Student: The target is a peptidase M23 domain-containing protein from Micromonosporaceae.

Target sequence: MVLWLAALIAALLPVAPPHPGAGTTSVPVAASARRLGGAVPAQEPLGPAGGFRWPLDGTPPVLRRFDPPPQPWLPGHRGVDLGAAPGVPVRASGAGTVVFAGRVAGRGVVSVGHAGGLRTTYEPVEAVGTLSAGDPVVAGEQIGALAAGHPGCPAAACLHWGLRRGEQYLDPLLLLGLGRVRLLPLHR

Starting minibinder: MKGVEIKIHSEEDLELLKLLKEKNIILAIDFSNEALFLKYADKLVEIMESLGFETSFDDFEFIFRKN

Backbone model:
């Protein structure tokens, strides 16, 4: 059938580079720098005053690290998973504007746009009931409550915390710069 | 299993998915912009599940699998 051949050819036709940004080669593995590339990271937005912070209170454990898939359909992880109890507040990691707050495929998702073309995502989250796209938020403002049921979570609940610049997924721990969860050197 | 990436640029692209009959396939599908996502994300999921795909969602990336 020509049309389903077109679906096969549509896989050929999406002329946009097949991997326009998402986690294929666009994000080097973890900037894998064993030492957060110390150079010029960061935009050093520091602390609550303009910086980024953990989206959960305290210092949550990082239970699953950023590991972008080499091809969009392959296994990988486009953000980090942070462990916590279900029901705890989830907070905007930085000041910005809500891009999305709602349910997708049965789970609650919030996404916030920030300066510099950055966007963070928080799931699974039961958003605060008045939160809508276009709403401004400040760093640390509660945007919802953590829901249980994140797949593969070894704790009572996990928050998936994602970061993108444009279409490229980035390690959200980069927002914390010198965060307490830094890559440790591997040596045996 | 065959892996294919699809980007939805319009409602017409979404309608073409209804014609998909392949099995043993994994589709990574996203939208070319946020307006399309806001308007069609739930419809995309409905279409793909009606075709027998299992849905996975990770940071605005939809993955659909059908054996």
């Amino acid at each position: 059938m020509v049309l389903w051949l077109a679906a096969l050819i549509a896989a050929l036709l999406p002329v946009a580079p097949p991997h326009p940004g998402a986690g294929t080669t666009s994000v080097p593995v973890a900037a894998s720098a064993r030492r957060l590339g110390g150079a010029v990271p960061a935009q050093e937005p520091l602390g609550p005053a303009g910086g980024f912070r953990w989206p959960l209170d305290g210092t949550p454990p990082v239970l699953r690290r950023f590991d972008p898939p080499p091809q969009p359909w392959l296994p990988g992880h486009r953000g980090v998973d942070l462990g916590a109890a279900p029901g705890v507040p989830v907070r905007a990691s930085g000041a910005g504007t809500v891009v999305f707050a709602g349910r997708v495929a049965g789970r609650g998702v919030v996404s916030v746009g920030h300066a510099g073309g950055l966007r963070t995502t928080y799931e699974p989250v039961e958003a605060v009931g008045t939160l809508s796209a276009g709403d401004p938020v400040v760093a640390g403002e509660q945007i919802g409550a953590l829901a249980a049921g994140h797949p593969g979570c070894p704790a009572a609940a996990c928050l998936h915390w994602g970061l993108r610049r444009g279409e490229q997924y980035l390690d959200p721990l980069l927002l914390l710069g010198l965060g307490r969860v830094r890559l440790l050197p591997l040596h045996r | 299993m065959k892996g294919v990436e699809i980007k939805i640029h319009s409602e017409e692209d979404l309608e073409l998915l209804k014609l998909l009959k392949e099995k043993n396939i994994i589709l990574a599908i996203d939208f070319s912009n946020e307006a399309l996502f806001l308007k069609y994300a739930d419809k995309l999921v409905e279409i793909m599940e009606s075709l027998g795909f299992e849905t996975s969602f990770d940071d605005f990336e939809f993955i659909f699998r059908k054996n």

Every structure and binding outcome here is a computed prediction, not a measurement.

What's Glu5→Leu likely to do to binding?

Tutor: Likely nothing. This removes a charge from the binder's first strand, but neither version settles into a reliable pose, so there are no contacts to compare. The starting sequence remains the working design.

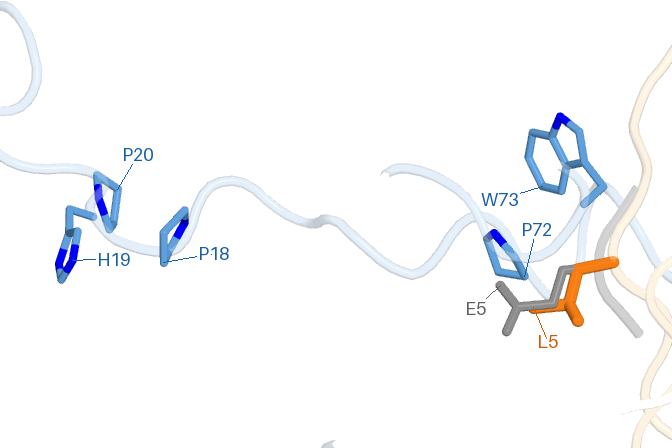
Glu5→Leu near target Pro72 and Trp73, with the old side chain gray, the new one orange and target residues blue. Throughout, dashed lines are the polar contacts of just the one model drawn; some don't hold up in repeat predictions, and the text doesn't count them.

Student: Is Ala28→Trp a gain or a loss for binding, in your view?

Tutor: A predicted loss, so Ala28 stays. The second strand may lack room for so large a ring, but with both poses uncertain, that is a guess.

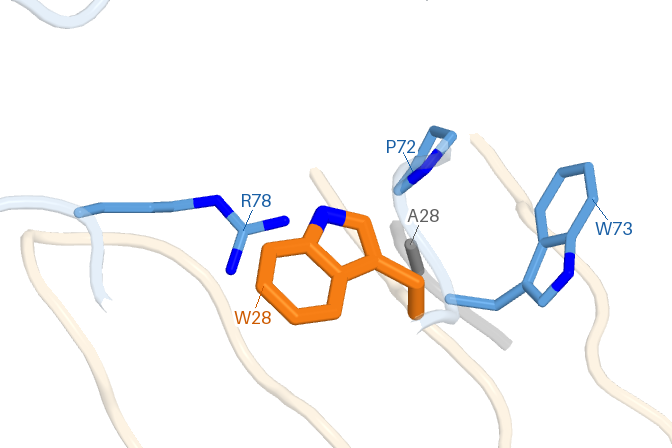
Ala28→Trp near target Pro72, Trp73 and Arg78.

Student: If you tried Leu38→Tyr, what would you anticipate?

Tutor: An improvement in predicted binding. A credible pose now appears, with Tyr38, on the binder's second helix, resting against target Val99 and Phe100. Its broad ring probably covers this hydrophobic patch better than leucine can. This becomes the working design.

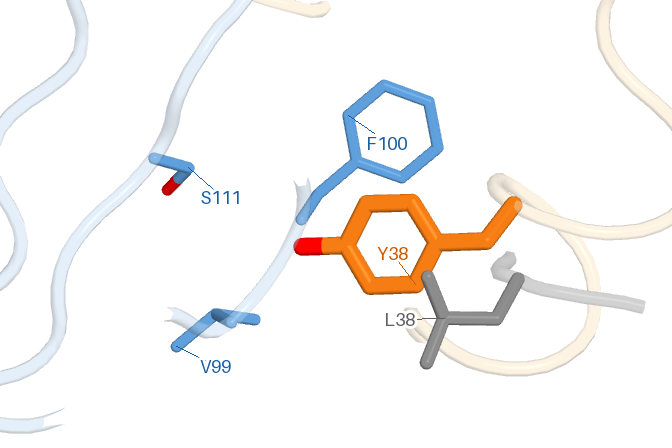
Leu38→Tyr beside target Val99, Phe100 and Ser111.

Student: What's Lys21→Leu/Phe60→Asn likely to do?

Tutor: Likely diminish binding sharply, and the pose becomes unreliable. Both are loop positions. Lys21 has no stable contact, whereas Phe60 lies against target Val109, Ser111 and Thr121. Losing that ring is the natural suspect, though the mutations come together. Neither is kept.

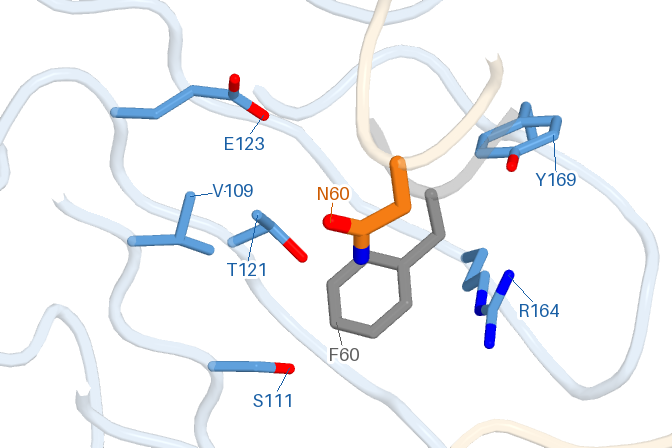
Phe60→Asn near target Val109, Ser111 and Thr121.

Student: Is Ile25→Val a gain or a loss?

Tutor: Seemingly a wash. Neither side chain, in the second strand, holds a contact with the target. Binder Glu34 loses its salt bridge to target Arg164 without an evident cost, and the working design stands.

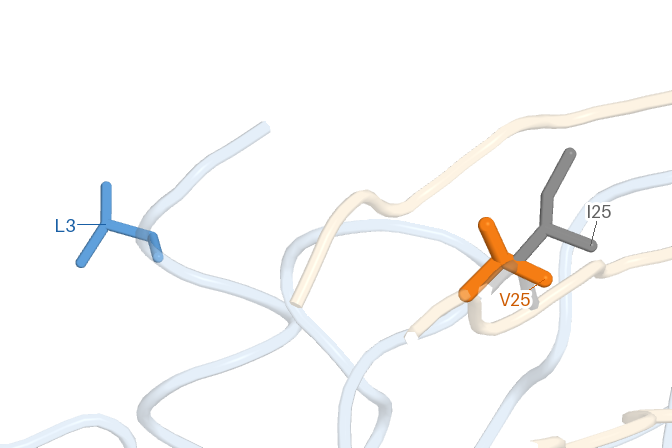
Ile25→Val with target Leu3.

Student: What would you anticipate from His9→Lys/Leu19→Lys/Leu20→Ile?

Tutor: Essentially no predicted change. None of the original residues engages the target consistently. The pose moves, but among the new residues only Lys19, on the first helix, grazes target Leu5. These mutations are left behind.

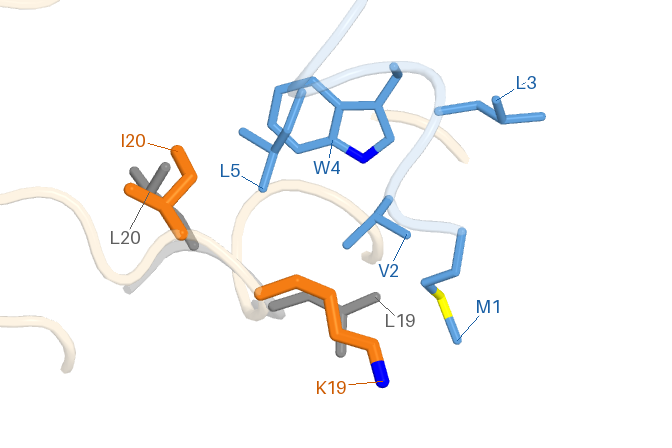
Leu19→Lys and Leu20→Ile near target residues Met1 through Leu5.

Student: What's Phe37→Trp likely to do?

Tutor: Likely very little. Phe37, on the second helix, contacts target Val104, and tryptophan reaches Phe100 as well. But the binder shifts, losing the Glu34 bridge to target Arg164 and bringing its Asp58 near the similarly charged target Glu123. Gains and losses may cancel, and Phe37 stays.

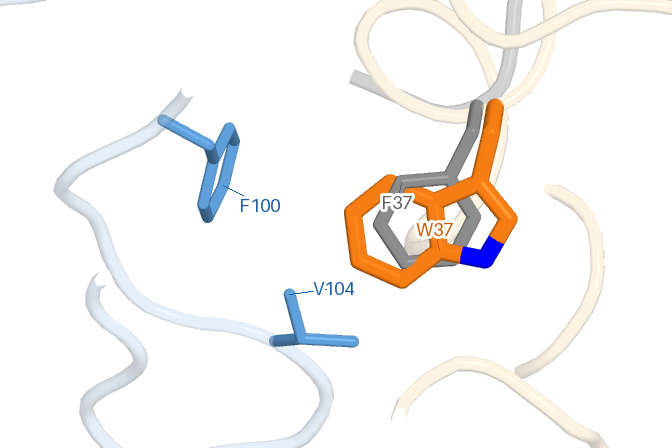
Phe37→Trp beside target Phe100 and Val104.

Student: Is Phe57→Gln/Asp59→Gln a gain or a loss?

Tutor: A predicted gain. In the third strand, Phe57 lies against target Val104 and Glu123, while Gln57 hydrogen-bonds to target Arg107 in a shifted pose. In the adjoining loop, Asp59 makes several hydrogen bonds but sits near the negative target Glu123. Neutral Gln59 still bonds to target His160 and adds a bond to the Arg78 backbone. Relieving repulsion may help, though neither mutation can take sole credit. Both join the working design.

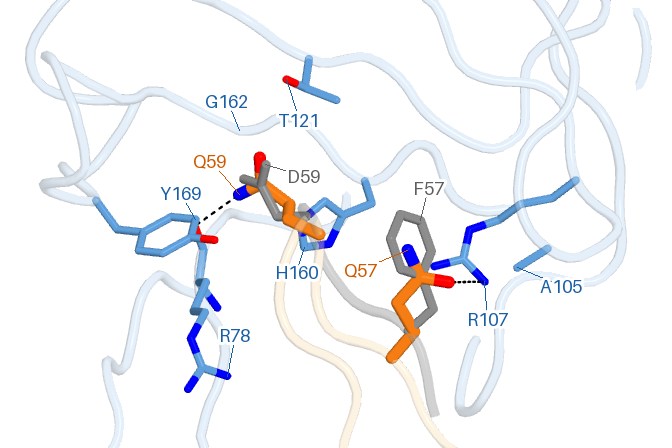
Phe57→Gln/Asp59→Gln among target Arg78, Arg107, Thr121, His160 and Tyr169.

Student: What would you anticipate from Val4→Asn/Ala28→Leu/Gln57→Asp?

Tutor: A steep predicted decline, with no dependable pose. In the working design, Val4 contacts target Ala11, Ala28 nestles against target Pro72 and Trp73, and Gln57 bonds to target Arg107. Any of these could be disrupted. Crowding at 28 would fit the earlier tryptophan result, but it isn't isolated here. All three are dropped.

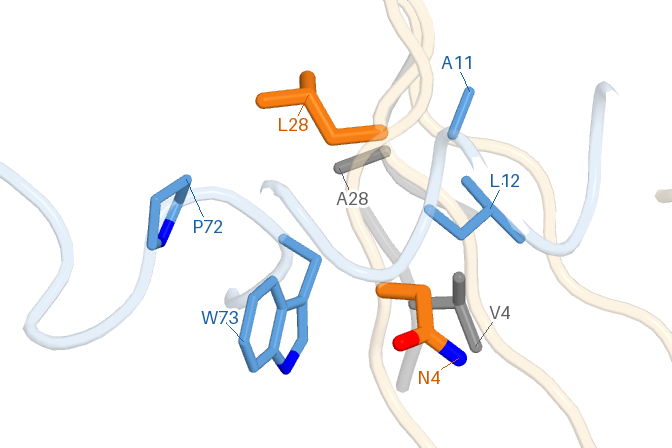
Val4→Asn and Ala28→Leu near target Ala11, Leu12, Pro72 and Trp73.

Student: What's Glu12→Arg/Leu17→Phe/Ile63→Leu likely to do?

Tutor: Likely diminish binding. On the first helix, position 12 makes no lasting contact either way, and Phe17 loses a faint touch on target Leu8. In the fourth strand, Leu63 sits more firmly against target Trp73 than isoleucine does, and binder Glu61 gains a hydrogen bond to target Tyr169. The contacts don't explain the decline, and the working design is unchanged.

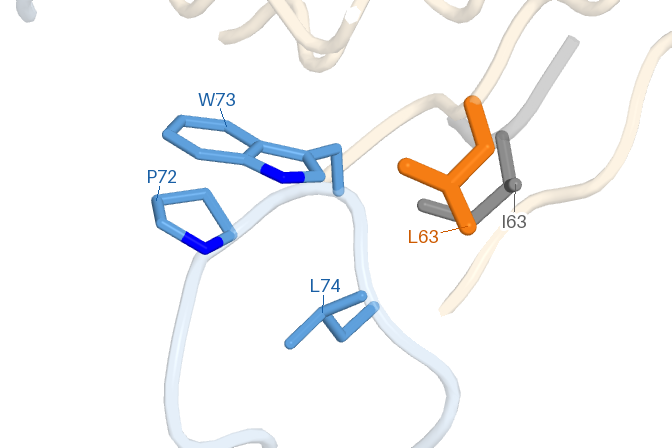
Ile63→Leu beside target Pro72, Trp73 and Leu74.

Student: Is Glu34→Asp a gain or a loss?

Tutor: A predicted loss. Both acids, on the second helix, form salt bridges with target Arg119 and Arg164. Meanwhile binder Phe60 trades its contact with target Tyr169 for Thr121. The shorter side chain may alter the fit in this particular design, but the cause is unclear. Glu34 stays.

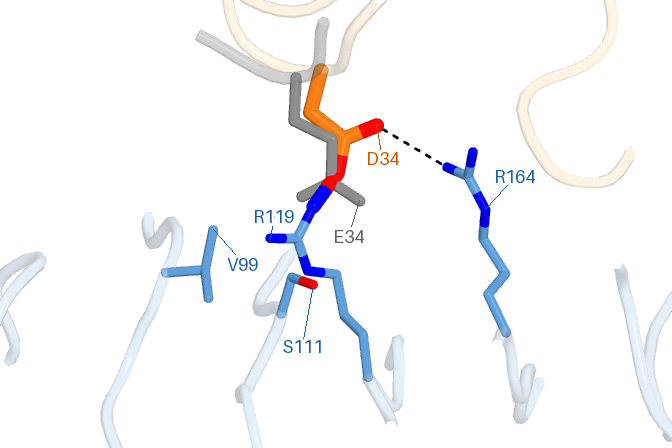
Glu34→Asp beside target Arg119 and Arg164.

Student: What would you anticipate from Asp13→Met?

Tutor: A large predicted decline, and the pose is no longer trustworthy. Asp13, on the first helix, rests against target Trp4 and hydrogen-bonds to it. Methionine is a poor substitute for a carboxylate as a hydrogen-bond partner, which may explain the result. Asp13 stays.

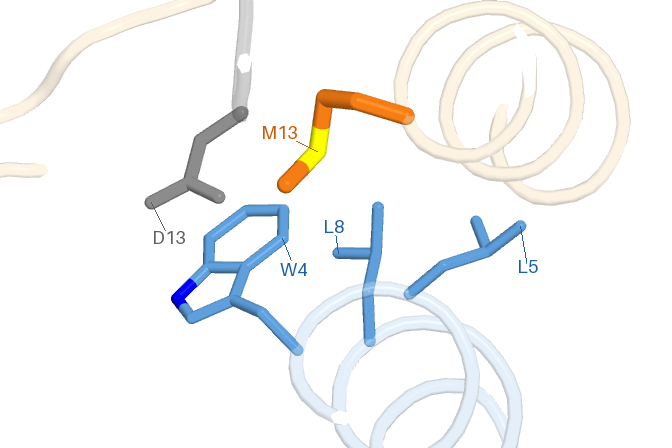
Asp13→Met laid onto the earlier design's pose, near target Trp4, Leu5 and Leu8.

Student: What's Glu5→Lys/Leu20→Met/Glu34→Asn likely to do?

Tutor: Likely diminish binding greatly. Lys5 keeps glutamate's contacts with target Pro72 and Trp73, and Met20 newly brushes target Val2 and Leu5. Uncharged Asn34, however, gives up both arginine salt bridges. The pose shifts, and binder Gln59 loses its bond to the target Arg78 backbone. I suspect the missing charge at 34, though it isn't separated from the other mutations. None carries forward.

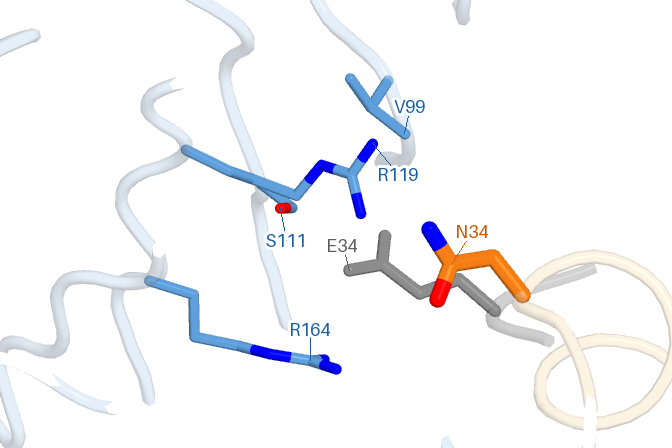
Glu34→Asn beside target Arg119 and Arg164.

Student: Is Leu20→Ile/Ser50→Lys/Glu61→Val a gain or a loss?

Tutor: Seemingly a gain. Positions 20 and 50 have no persistent target contact before or after. Val61 lies against target Arg78, as glutamate does, and binder Gln59 actually loses its bond to target His160. Valine favors strands and might steady the fourth one, but the contacts offer no clear explanation. All three enter the working design.

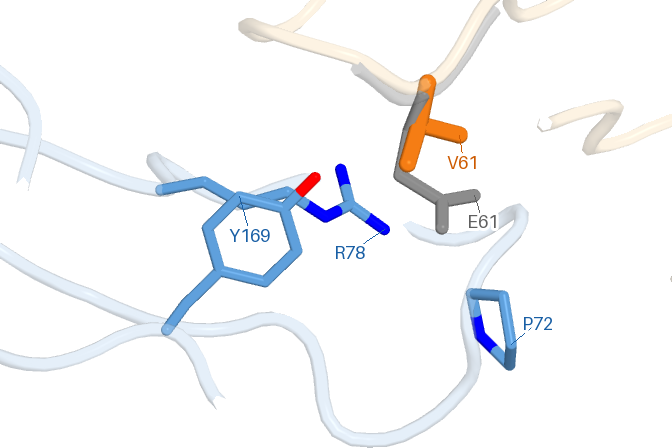
Glu61→Val near target Pro72, Arg78 and Tyr169.

Student: What would you anticipate from Phe60→Tyr?

Tutor: A predicted improvement. The ring keeps its contacts with target Arg164 and Tyr169, and the side chain now hydrogen-bonds to target Ser111 and Thr121. Binder Gln59 also recovers its bond to target His160. The pocket seems to suit a ring with a polar tip, so Tyr60 is kept.

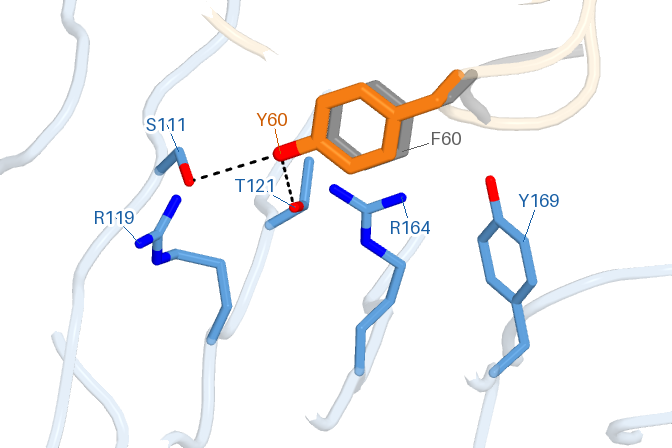
Phe60→Tyr among target Ser111, Thr121, Arg164 and Tyr169.

Student: What's Leu19→Gln/Asp30→Ser/Glu34→Asp likely to do?

Tutor: Likely enhance binding, and all three are kept. Positions 19 and 30 form no firm target contacts in either version, and Asp34 preserves the bridges to target Arg119 and Arg164. Since Glu34→Asp alone is a predicted loss in the earlier design, the benefit may come from its companions or from the changed surroundings. The contacts can't settle which.

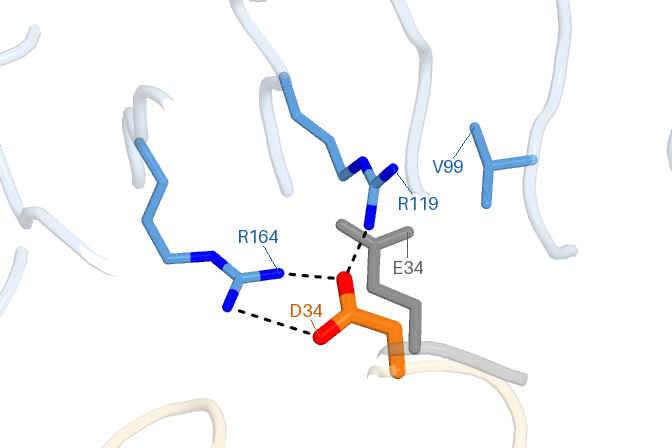
Glu34→Asp near target Val99, Arg119 and Arg164.

Student: Which design is best overall?

Tutor: This latest one, which has a confidently modelled interface and is predicted to bind far better than the start.

Final sequence: MKGVEIKIHSEEDLELLKQIKEKNIILAISFSNDALFYKYADKLVEIMEKLGFETSQDQYVFIFRKN

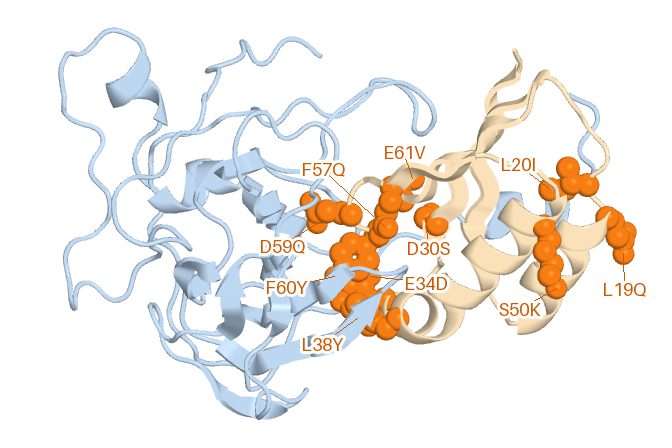
The final complex, with the target pale blue, the binder pale orange and side chains that differ from the start as orange spheres.

Student: So what does this target want from a binder?

Tutor: The predictions favor aromatic side chains at binder positions 37 and 38, against target Val104 and Phe100, and tyrosine at 60, bonding to target Ser111 and Thr121. These two tyrosines have the clearest support, since each helps as a single mutation.

They also favor an acid at 34 facing target Arg119 and Arg164, with the better length apparently depending on context, and neutral glutamine at 59, bonding to target His160 and the Arg78 backbone. A small residue at 28 seems to suit target Pro72 and Trp73, which binder Glu5 and Ile26 help cover. Binder Lys7 and Asp58 add salt bridges to target Glu167 and Arg78 in the final model, though neither is varied.

The predictions argue against methionine in place of Asp13 and against bulk at 28. More tentatively, since those mutations come in groups, they argue against removing the ring at 60 or the charge at 34.